User: The target is the addiction module toxin RelE from Bacteroidota: MSYKIETIPVFDKQVKKLSKKHTSFKDDLTELALSLNEVPTQGIPLGNDCYKIRMAITSKGKGKSKGARLITHIYFSGEIIYMLYVFDKSEIENISPKKIKELLSYISR

The starting antibody Fv, numbered sequentially along each chain, is VH: EVQLVESGGGLVQPGGSLRLSCAASGFTLSDYDMVWVRQAPGKGLEWVAFIEDDSGSTYYADTMKGRFTISRDNSKNTLYLQMNSLRAEDTAVYYCTRINTNTIILDVWGQGTLVTVSS VL: DIQMTQSPSSLSASVGDRVTITCSASSSIRNVYWYQQKPGKSPKPWIYRISNLESGVPSRFSGSGSGTDFTLTISSLQPEDFATYYCQHLDRYKFTFGQGTKVEIK

The predicted pose of the binder on its target:
């Protein structure tokens, strides 16, 4: 069972920002992406088949609880995992239903 | 070594208030989403309240909304449940519990504290 | 709002029996979690995401299901398995528990 990983522009912008700030970020994200192929429904459910997943930023040296948060949407029938958003815990952390709806609007399926 | 210990339960009259405490040891409380679950004598488990670690946003079961408040004090590594306008049907053992960051199961439970609401 | 209904509410069984507990959701859900609770004790995490055993859970336990119907199975019941088992669902910060299934010694 193999899910394809897809991203949206707002996610890509956040990856660029965090990669400049944290040297390990791209490697950490790659490791998480590999684990999603095994367990697509990781993280706490946010509704609308969206999940919030904790991710370590290894170069911070503080573990998952003080690292980043990844927002995913799982399209089960198409076997696609959309990476919608990513942020450091120190950023604005409230992922409201309104924000989820906004992020989902970038998906064309 | 990871533990949750509830306290503050007891006998209270209808309409009264109690504040339950949940002391965490072996981990930093503010790093986890936390939950209160209750169990009336001889009955099943019932969700009470949820607090997010990231935003501090709080969520409540419909029957507790407006009467109960979940909060935490990070400096004391302690979770709280403020219970107001108590009713006989609030009689239960109250557990604090922790959401596992990877599996999302409620992985650490306290021993519970009994709240009895009776005239 | 999702309702979780366990069946049976209780059962009596002998050591060595195969026991199956079901958990039915009022509409399709993605994941179910199971807890074991012995009298006078706090619940213990038991099975996560339908079929994954928590550390220390004996291999005689298994979980399965999809859609609305989920099961916990004990292949050969042991004396230490007599307990109440709860299924649970989480949706957008709301936890819903089944009413529990009590497994008793016959």
């Amino acid at each position: 069972m193999s899910y394809k990983i897809e991203t949206i522009p707002v996610f890509d912008k956040q990856v660029k920002k965090l990669s400049k700030k944290h040297t390990s970020f791209k490697d950490d994200l790659t490791e998480l992406a590999l684990s999603l192929n095994e367990v697509p429904t990781q993280g706490i459910p946010l509704g609308n088949d969206c999940y919030k997943i904790r991710m370590a930023i290894t170069s911070k040296g503080k573990g998952k609880s003080k690292g980043a948060r990844l927002i995913t949407h799982i399209y089960f029938s198409g076997e696609i995992i959309y990476m919608l958003y990513v942020f450091d815990k120190s950023e604005i952390e409230n992922i409201s239903p309104k924000k989820i709806k906004e992020l989902l609007s970038y998906i064309s399926r | 070594e990871v533990q949750l210990v509830e306290s503050g339960g007891g006998l209270v009259q209808p309409g009264g208030s109690l504040r339950l405490s949940c002391a965490a040891s072996g981990f930093t409380l503010s790093d986890y989403d936390m939950v209160w679950v209750r169990q009336a004598p001889g009955k099943g488990l019932e969700w009470v309240a949820f607090i997010e670690d990231d935003s501090g946003s709080t969520y409540y079961a419909d029957t507790m909304k407006g009467r109960f408040t979940i909060s935490r004090d990070n400096s004391k590594n302690t979770l709280y449940l403020q219970m107001n306008s108590l009713r006989a049907e609030d009689t239960a053992v109250y557990y604090c519990t922790r959401i596992n960051t990877n599996t999302i199961i409620l992985d650490v439970w306290g021993q519970g504290t009994l709240v009895t609401v009776s005239s | 709002d999702i309702q979780m209904t366990q069946s049976p509410s209780s059962l009596s069984a002998s050591v060595g029996d195969r026991v199956t507990i079901t958990c039915s959701a009022s509409s399709s859900i993605r994941n179910v979690y199971w807890y074991q609770q012995k009298p006078g004790k706090s619940p213990k995490p038991w099975i996560y995401r339908i079929s994954n055993l928590e550390s220390g859970v004996p291999s005689r336990f298994s979980g399965s299901g999809s859609g609305t119907d989920f099961t916990l199975t004990i292949s050969s019941l042991q004396p230490e398995d007599f307990a109440t088992y709860y299924c649970q669902h989480l949706d957008r910060y709301k936890f819903t528990f089944g009413q529990g299934t009590k497994v008793e010694i016959k």

All structures, and all verdicts on whether binding rises, falls or holds, are computed rather than measured.

What does VL Asn31Thr do?

Expert: Predicted affinity is lower, so the starting Fv remains the working design. VL Asn31 hydrogen-bonds to target Thr41. Threonine may be too short to do so, but the mutant has no reliable pose to show it.

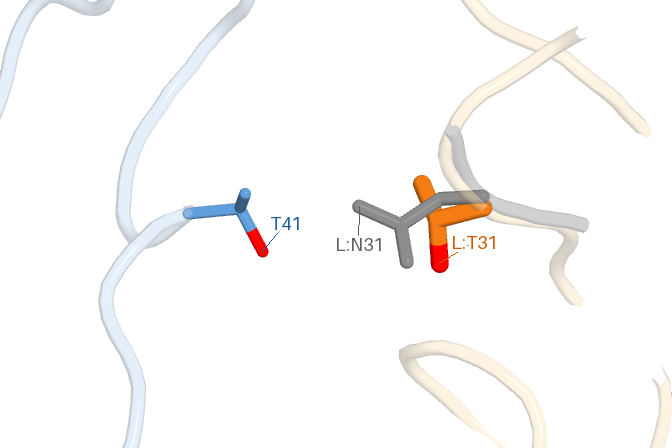
VL Asn31Thr beside target Thr41, with the old side chain gray, the new one orange and the target blue. These views use one predicted model apiece and draw its polar contacts as dashes; the description keeps to bonds found in a majority of the models.

User: And VL Leu90Phe?

Expert: This mutant has higher predicted affinity and becomes the working design. Leucine rests against target Pro45, while phenylalanine reaches both Pro45 and Ile44. The ring probably covers more of this hydrophobic stretch of strand.

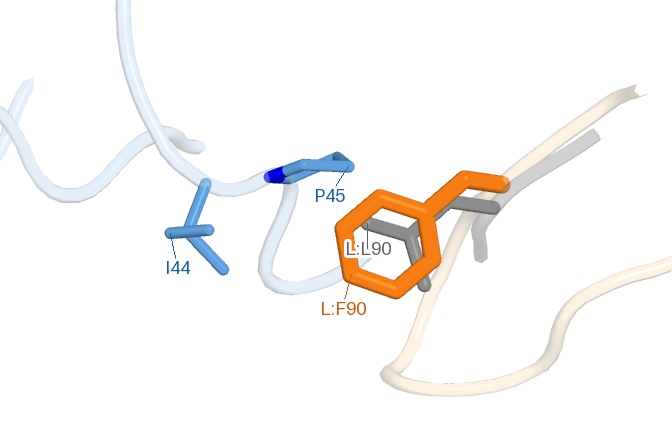
VL Leu90Phe with target Ile44 and Pro45.

User: What about VH Asp53Tyr/Ser57Tyr with VL Asn31Gln?

Expert: Predicted affinity is far lower, and none is kept. VH Asp53 forms salt bridges with target Arg54, Arg69 and Lys89, VH Ser57 grazes target Asn94, and VL Asn31 bonds to target Thr41. Removing the acid is a plausible cause, but the mutant cannot be placed confidently and any of the three could contribute.

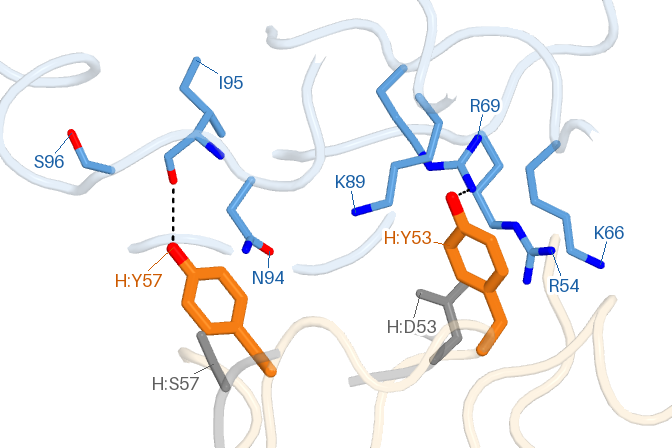
VH Asp53Tyr/Ser57Tyr near target Arg54, Arg69, Lys89 and Asn94.

User: VH Thr101Asp with VL Phe90Ile/Arg92Asp?

Expert: Predicted affinity is about the same, so the working design stands. VH 101 still lies against target Arg54, and VL Ile90 keeps both hydrophobic contacts. VL Arg92 has a backbone hydrogen bond to target Pro45 and covers Leu46 and Gly47, whereas aspartate only brushes them. New packing between VH Phe50 and target Ile44 may compensate.

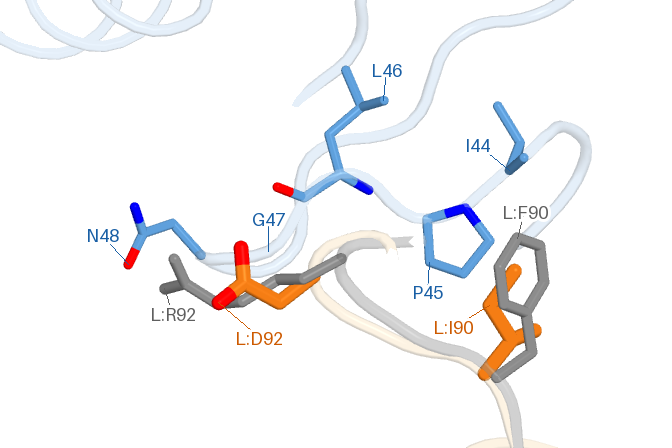
VL Phe90Ile/Arg92Asp along target Ile44 to Asn48.

User: How does VH Asp54Glu with VL Arg49Lys/Tyr93Phe fare?

Expert: It is dropped, with much lower predicted affinity. In the working design, VH Asp54 skims target Lys89 and Glu93, VL Arg49 meets target Val39, and VL Tyr93 covers target Ile44 and Leu46. All three mutations are conservative, and without a dependable pose the loss is unexplained.

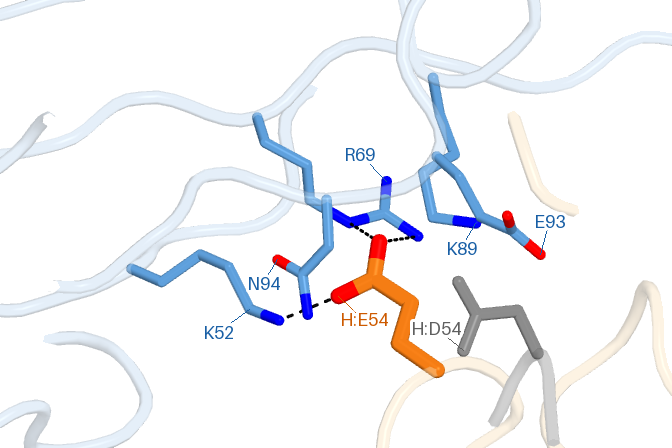
VH Asp54Glu among target Lys52, Arg69, Lys89 and Glu93.

User: What does VH Glu52Leu do?

Expert: Predicted affinity is far lower, so glutamate stays. It forms a salt bridge with target Lys52 that leucine cannot make. That may explain the drop here, although the mutant's pose is uncertain.

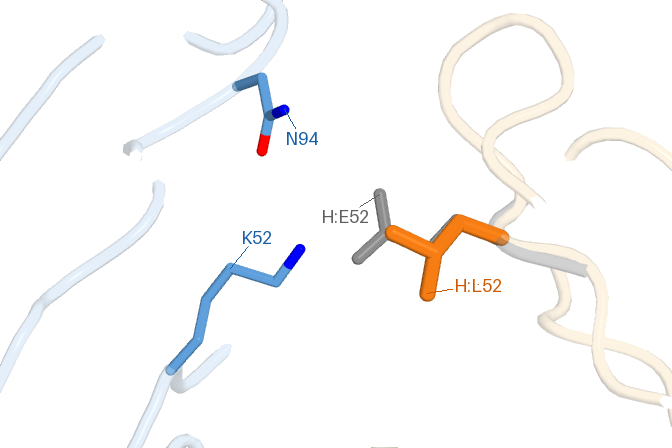
VH Glu52Leu laid onto the working design's pose, near target Lys52 and Asn94.

User: And VH Asn102Tyr?

Expert: The mutant is rejected for far lower predicted affinity. Asparagine hydrogen-bonds to target Lys64. A bulky ring may not fit there, though no trustworthy pose confirms this.

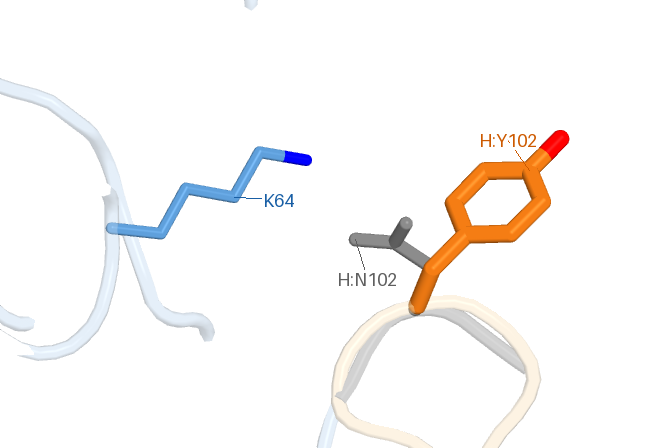
VH Asn102Tyr laid onto the working design's pose, beside target Lys64.

User: VH Asp31Ser/Ile104Leu?

Expert: Predicted affinity is much lower, and neither is kept. VH Asp31 hydrogen-bonds to target Arg54 and Ser65 and pairs with Lys66; serine holds no steady contact. At VH 104, leucine retains target Ile44 but loses Gly43. The lost polar network seems the likelier cause, though the two mutations are not separated.

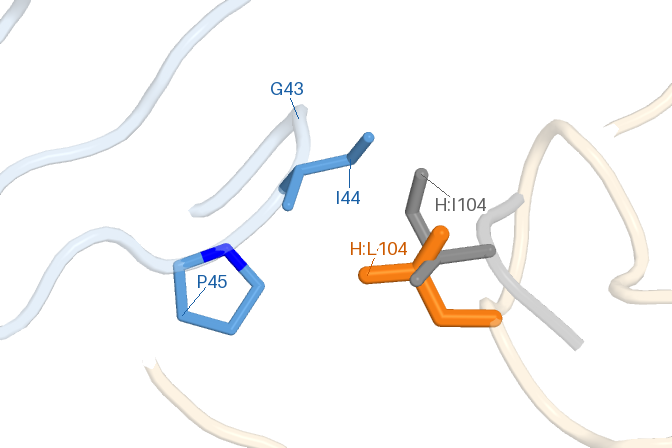
VH Ile104Leu with target Gly43, Ile44 and Pro45.

User: What comes of VL Asp91Thr/Arg92Glu?

Expert: Predicted affinity is higher, and both join the working design. VL Asp91 only grazes the target strand, whereas threonine sits against its Pro45. VL Glu92 keeps arginine's backbone bond to target Pro45 and its packing against Leu46 and Gly47, so these contacts need no positive charge. The added packing may help, but the gain belongs to the pair.

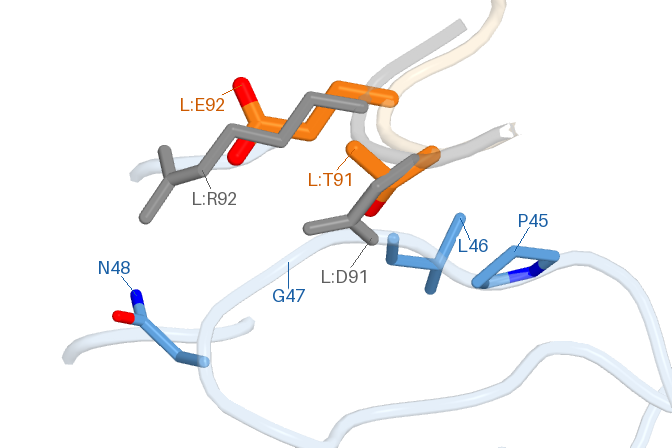
VL Asp91Thr/Arg92Glu along target Pro45 to Asn48.

User: VH Asp53Leu with VL Tyr93Lys?

Expert: The pair gives far lower predicted affinity and is discarded. Leucine cannot replace the salt bridges from VH Asp53 to target Arg54, Arg69 and Lys89. VL Tyr93 covers target Ile44 and Leu46 and hydrogen-bonds to Lys52, which another lysine might repel. With no reliable pose, both explanations are inferences.

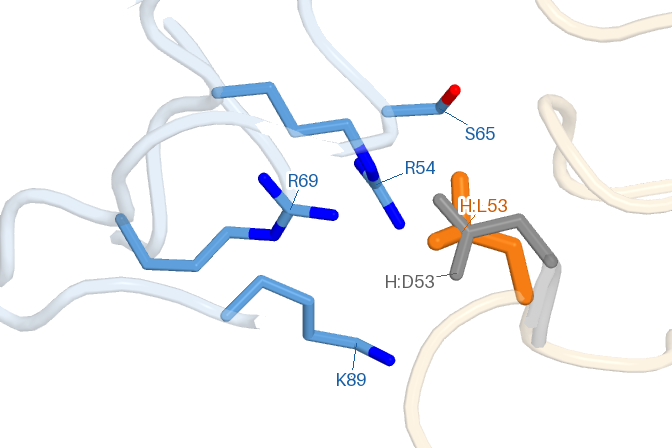
VH Asp53Leu among target Arg54, Ser65, Arg69 and Lys89.

User: What about VH Ile99Leu/Asn102Asp with VL Phe95Val?

Expert: Predicted affinity is higher, so all three carry forward. At VH 102, the hydrogen bond to target Lys64 becomes a salt bridge, a plausible but unisolated source of the gain. VH Leu99 newly brushes target Ile44, while VL 95 has no steady contact before or after.

Elsewhere, VH Asp54 gains bridges to target Lys52 and Arg69 and a backbone bond to Lys89. VH Asp33 loses its bridge to target Arg54, and VH Asp53 its bridge to target Arg69.

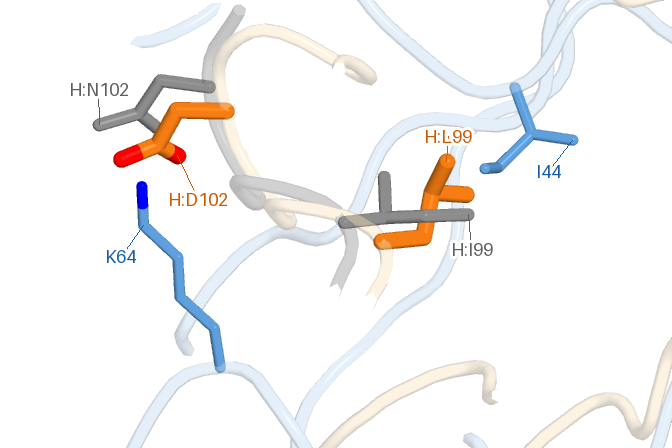
VH Ile99Leu/Asn102Asp with target Ile44 and Lys64.

User: VH Leu99Arg with VL Glu92Phe?

Expert: Much lower predicted affinity leaves the working design as it is. Arginine brings a charge to where leucine skims hydrophobic target Ile44, and phenylalanine may crowd target Pro45 to Gly47, where glutamate fits. The pose is too uncertain to check either idea.

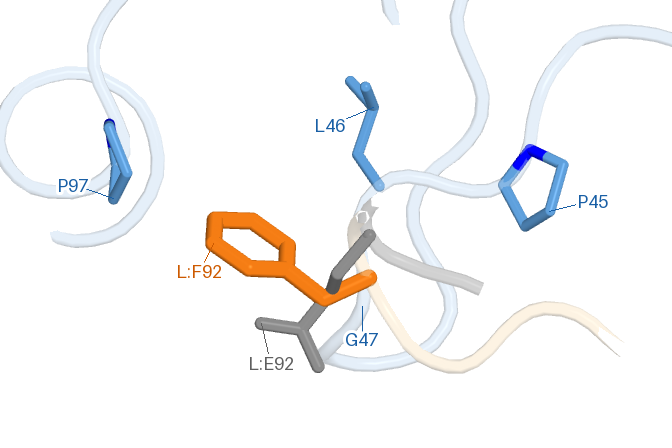
VL Glu92Phe near target Pro45, Leu46, Gly47 and Pro97.

User: And VH Asp54Asn with VL Arg30Pro?

Expert: Predicted affinity is essentially unchanged, and the mutant is not adopted. VH 54 trades its bridges to target Lys52 and Arg69 for a hydrogen bond to the target's Ser65 backbone. VL 30 loses its bridge to target Asp49 and most of its contact with Phe76, and VL Thr91 stops packing against target Pro45. VH Asp53 regains target Arg69, which only partly explains why so many losses are tolerated.

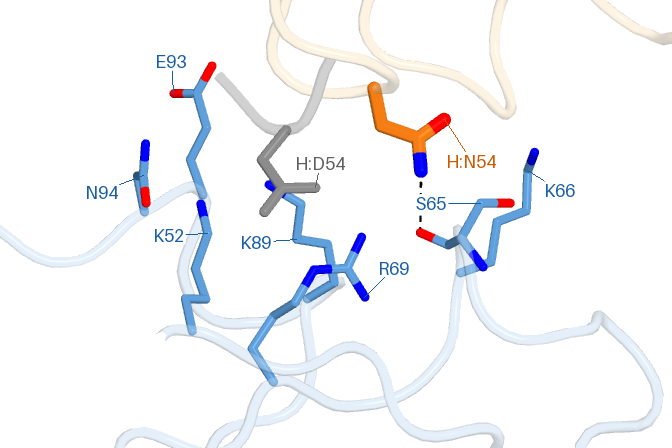
VH Asp54Asn among target Lys52, Ser65, Arg69 and Lys89.

User: How does VH Glu52Leu/Thr101Asn fare?

Expert: It has higher predicted affinity and becomes the working design. VH Asn101 adds a hydrogen bond to the existing packing against target Arg54. VH Leu52 gives up bonds to target Lys52 and Asn94, merely grazing them. VH Asp33 regains target Arg54, and VH Asp53 takes over bonds to target Arg69 and Lys89 from VH Asp54, which also loses target Lys52.

VH Glu52Leu alone is strongly unfavorable in the earlier design, so its effect appears to depend on VH Asn101, the mutations adopted in between, or both.

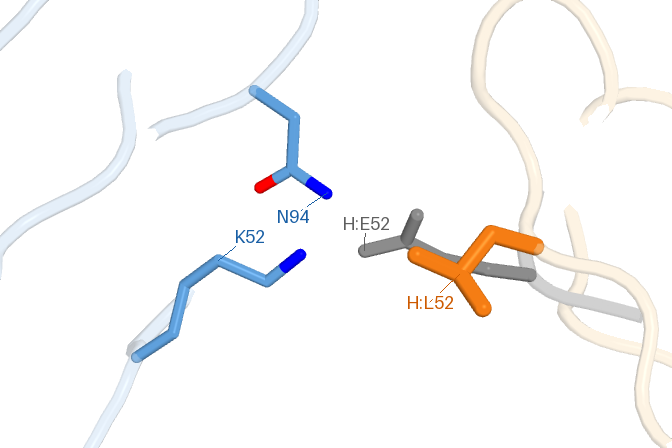
VH Glu52Leu beside target Lys52 and Asn94.

User: VL Asn31Leu/Glu92His?

Expert: Predicted affinity is far lower, so neither stays. VL Leu31 touches target Thr41 but loses the hydrogen bond. VL His92 keeps the backbone bond to target Pro45 and adds a bond to the Leu46 backbone, but loses Gly47. The missing Thr41 bond fits the other results at VL 31, though histidine may share the blame.

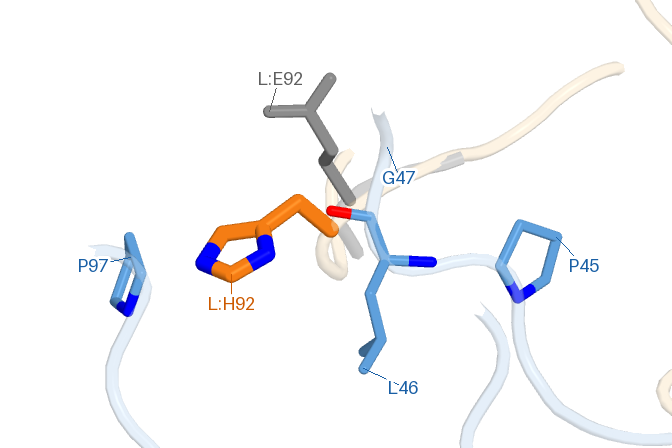
VL Glu92His near target Pro45, Leu46, Gly47 and Pro97.

User: What does VL Thr91Ile/Glu92Gly do?

Expert: It lowers predicted affinity and is set aside. VL Ile91 reaches target Gly47 as well as Pro45. VL Gly92 keeps the backbone bond but loses the packing against target Leu46 and Gly47, and may loosen the loop. VH contacts shift too, gaining a bridge to target Lys52 and losing contacts with Glu93, so the cause is uncertain.

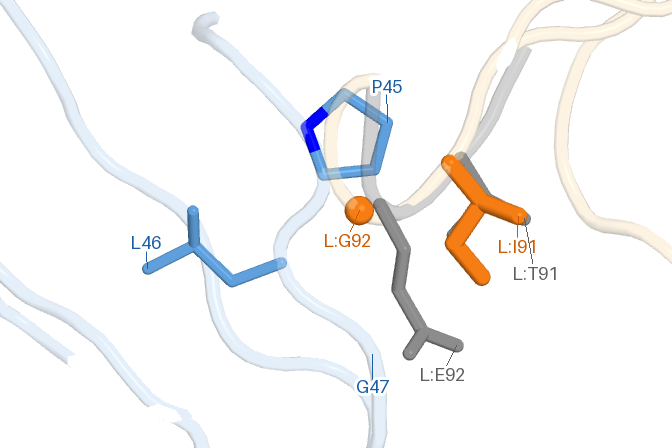
VL Thr91Ile/Glu92Gly along target Pro45, Leu46 and Gly47.

User: Which design is best overall?

Expert: The working design with VH Glu52Leu/Ile99Leu/Thr101Asn/Asn102Asp and VL Leu90Phe/Asp91Thr/Arg92Glu/Phe95Val, whose predicted affinity is far higher than at the start: VH: EVQLVESGGGLVQPGGSLRLSCAASGFTLSDYDMVWVRQAPGKGLEWVAFILDDSGSTYYADTMKGRFTISRDNSKNTLYLQMNSLRAEDTAVYYCTRLNNDTIILDVWGQGTLVTVSS VL: DIQMTQSPSSLSASVGDRVTITCSASSSIRNVYWYQQKPGKSPKPWIYRISNLESGVPSRFSGSGSGTDFTLTISSLQPEDFATYYCQHFTEYKVTFGQGTKVEIK

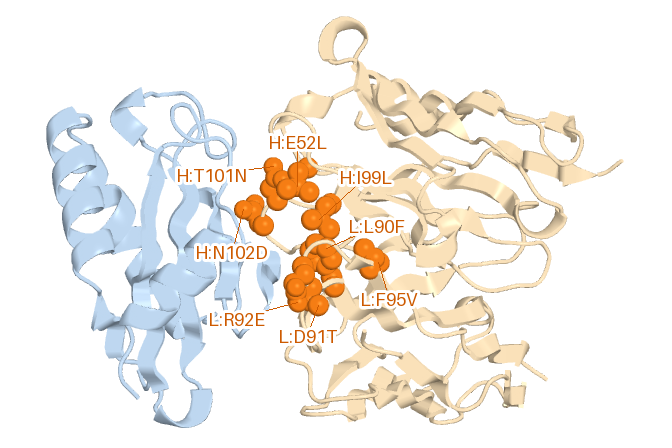
The final complex, with the target pale blue, the binder pale orange and the mutated side chains as orange spheres.

User: What does this target want from a binder?

Expert: The predictions favor small acidic or polar VH side chains facing its basic surface: Asp31, Asp33 and Asp53 for target Arg54, Lys66, Arg69 and Lys89, Asn101 for target Arg54, and Asp102 for target Lys64.

Along target Ile44 to Gly47, they favor close packing from VL Phe90, Thr91 and Tyr93, plus a long, flexible side chain such as glutamate at VL 92. Target Thr41 appears best served by VL Asn31.

They argue against rings at VH 102 or VL 92, glycine at VL 92, positive charges at VH 99 or VL 93, and removing the acids at VH 31 or 53, though most of that evidence comes from combined mutations. VH 54 and VL 30 look more tolerant, and the choice at VH 52 depends on the rest of the design.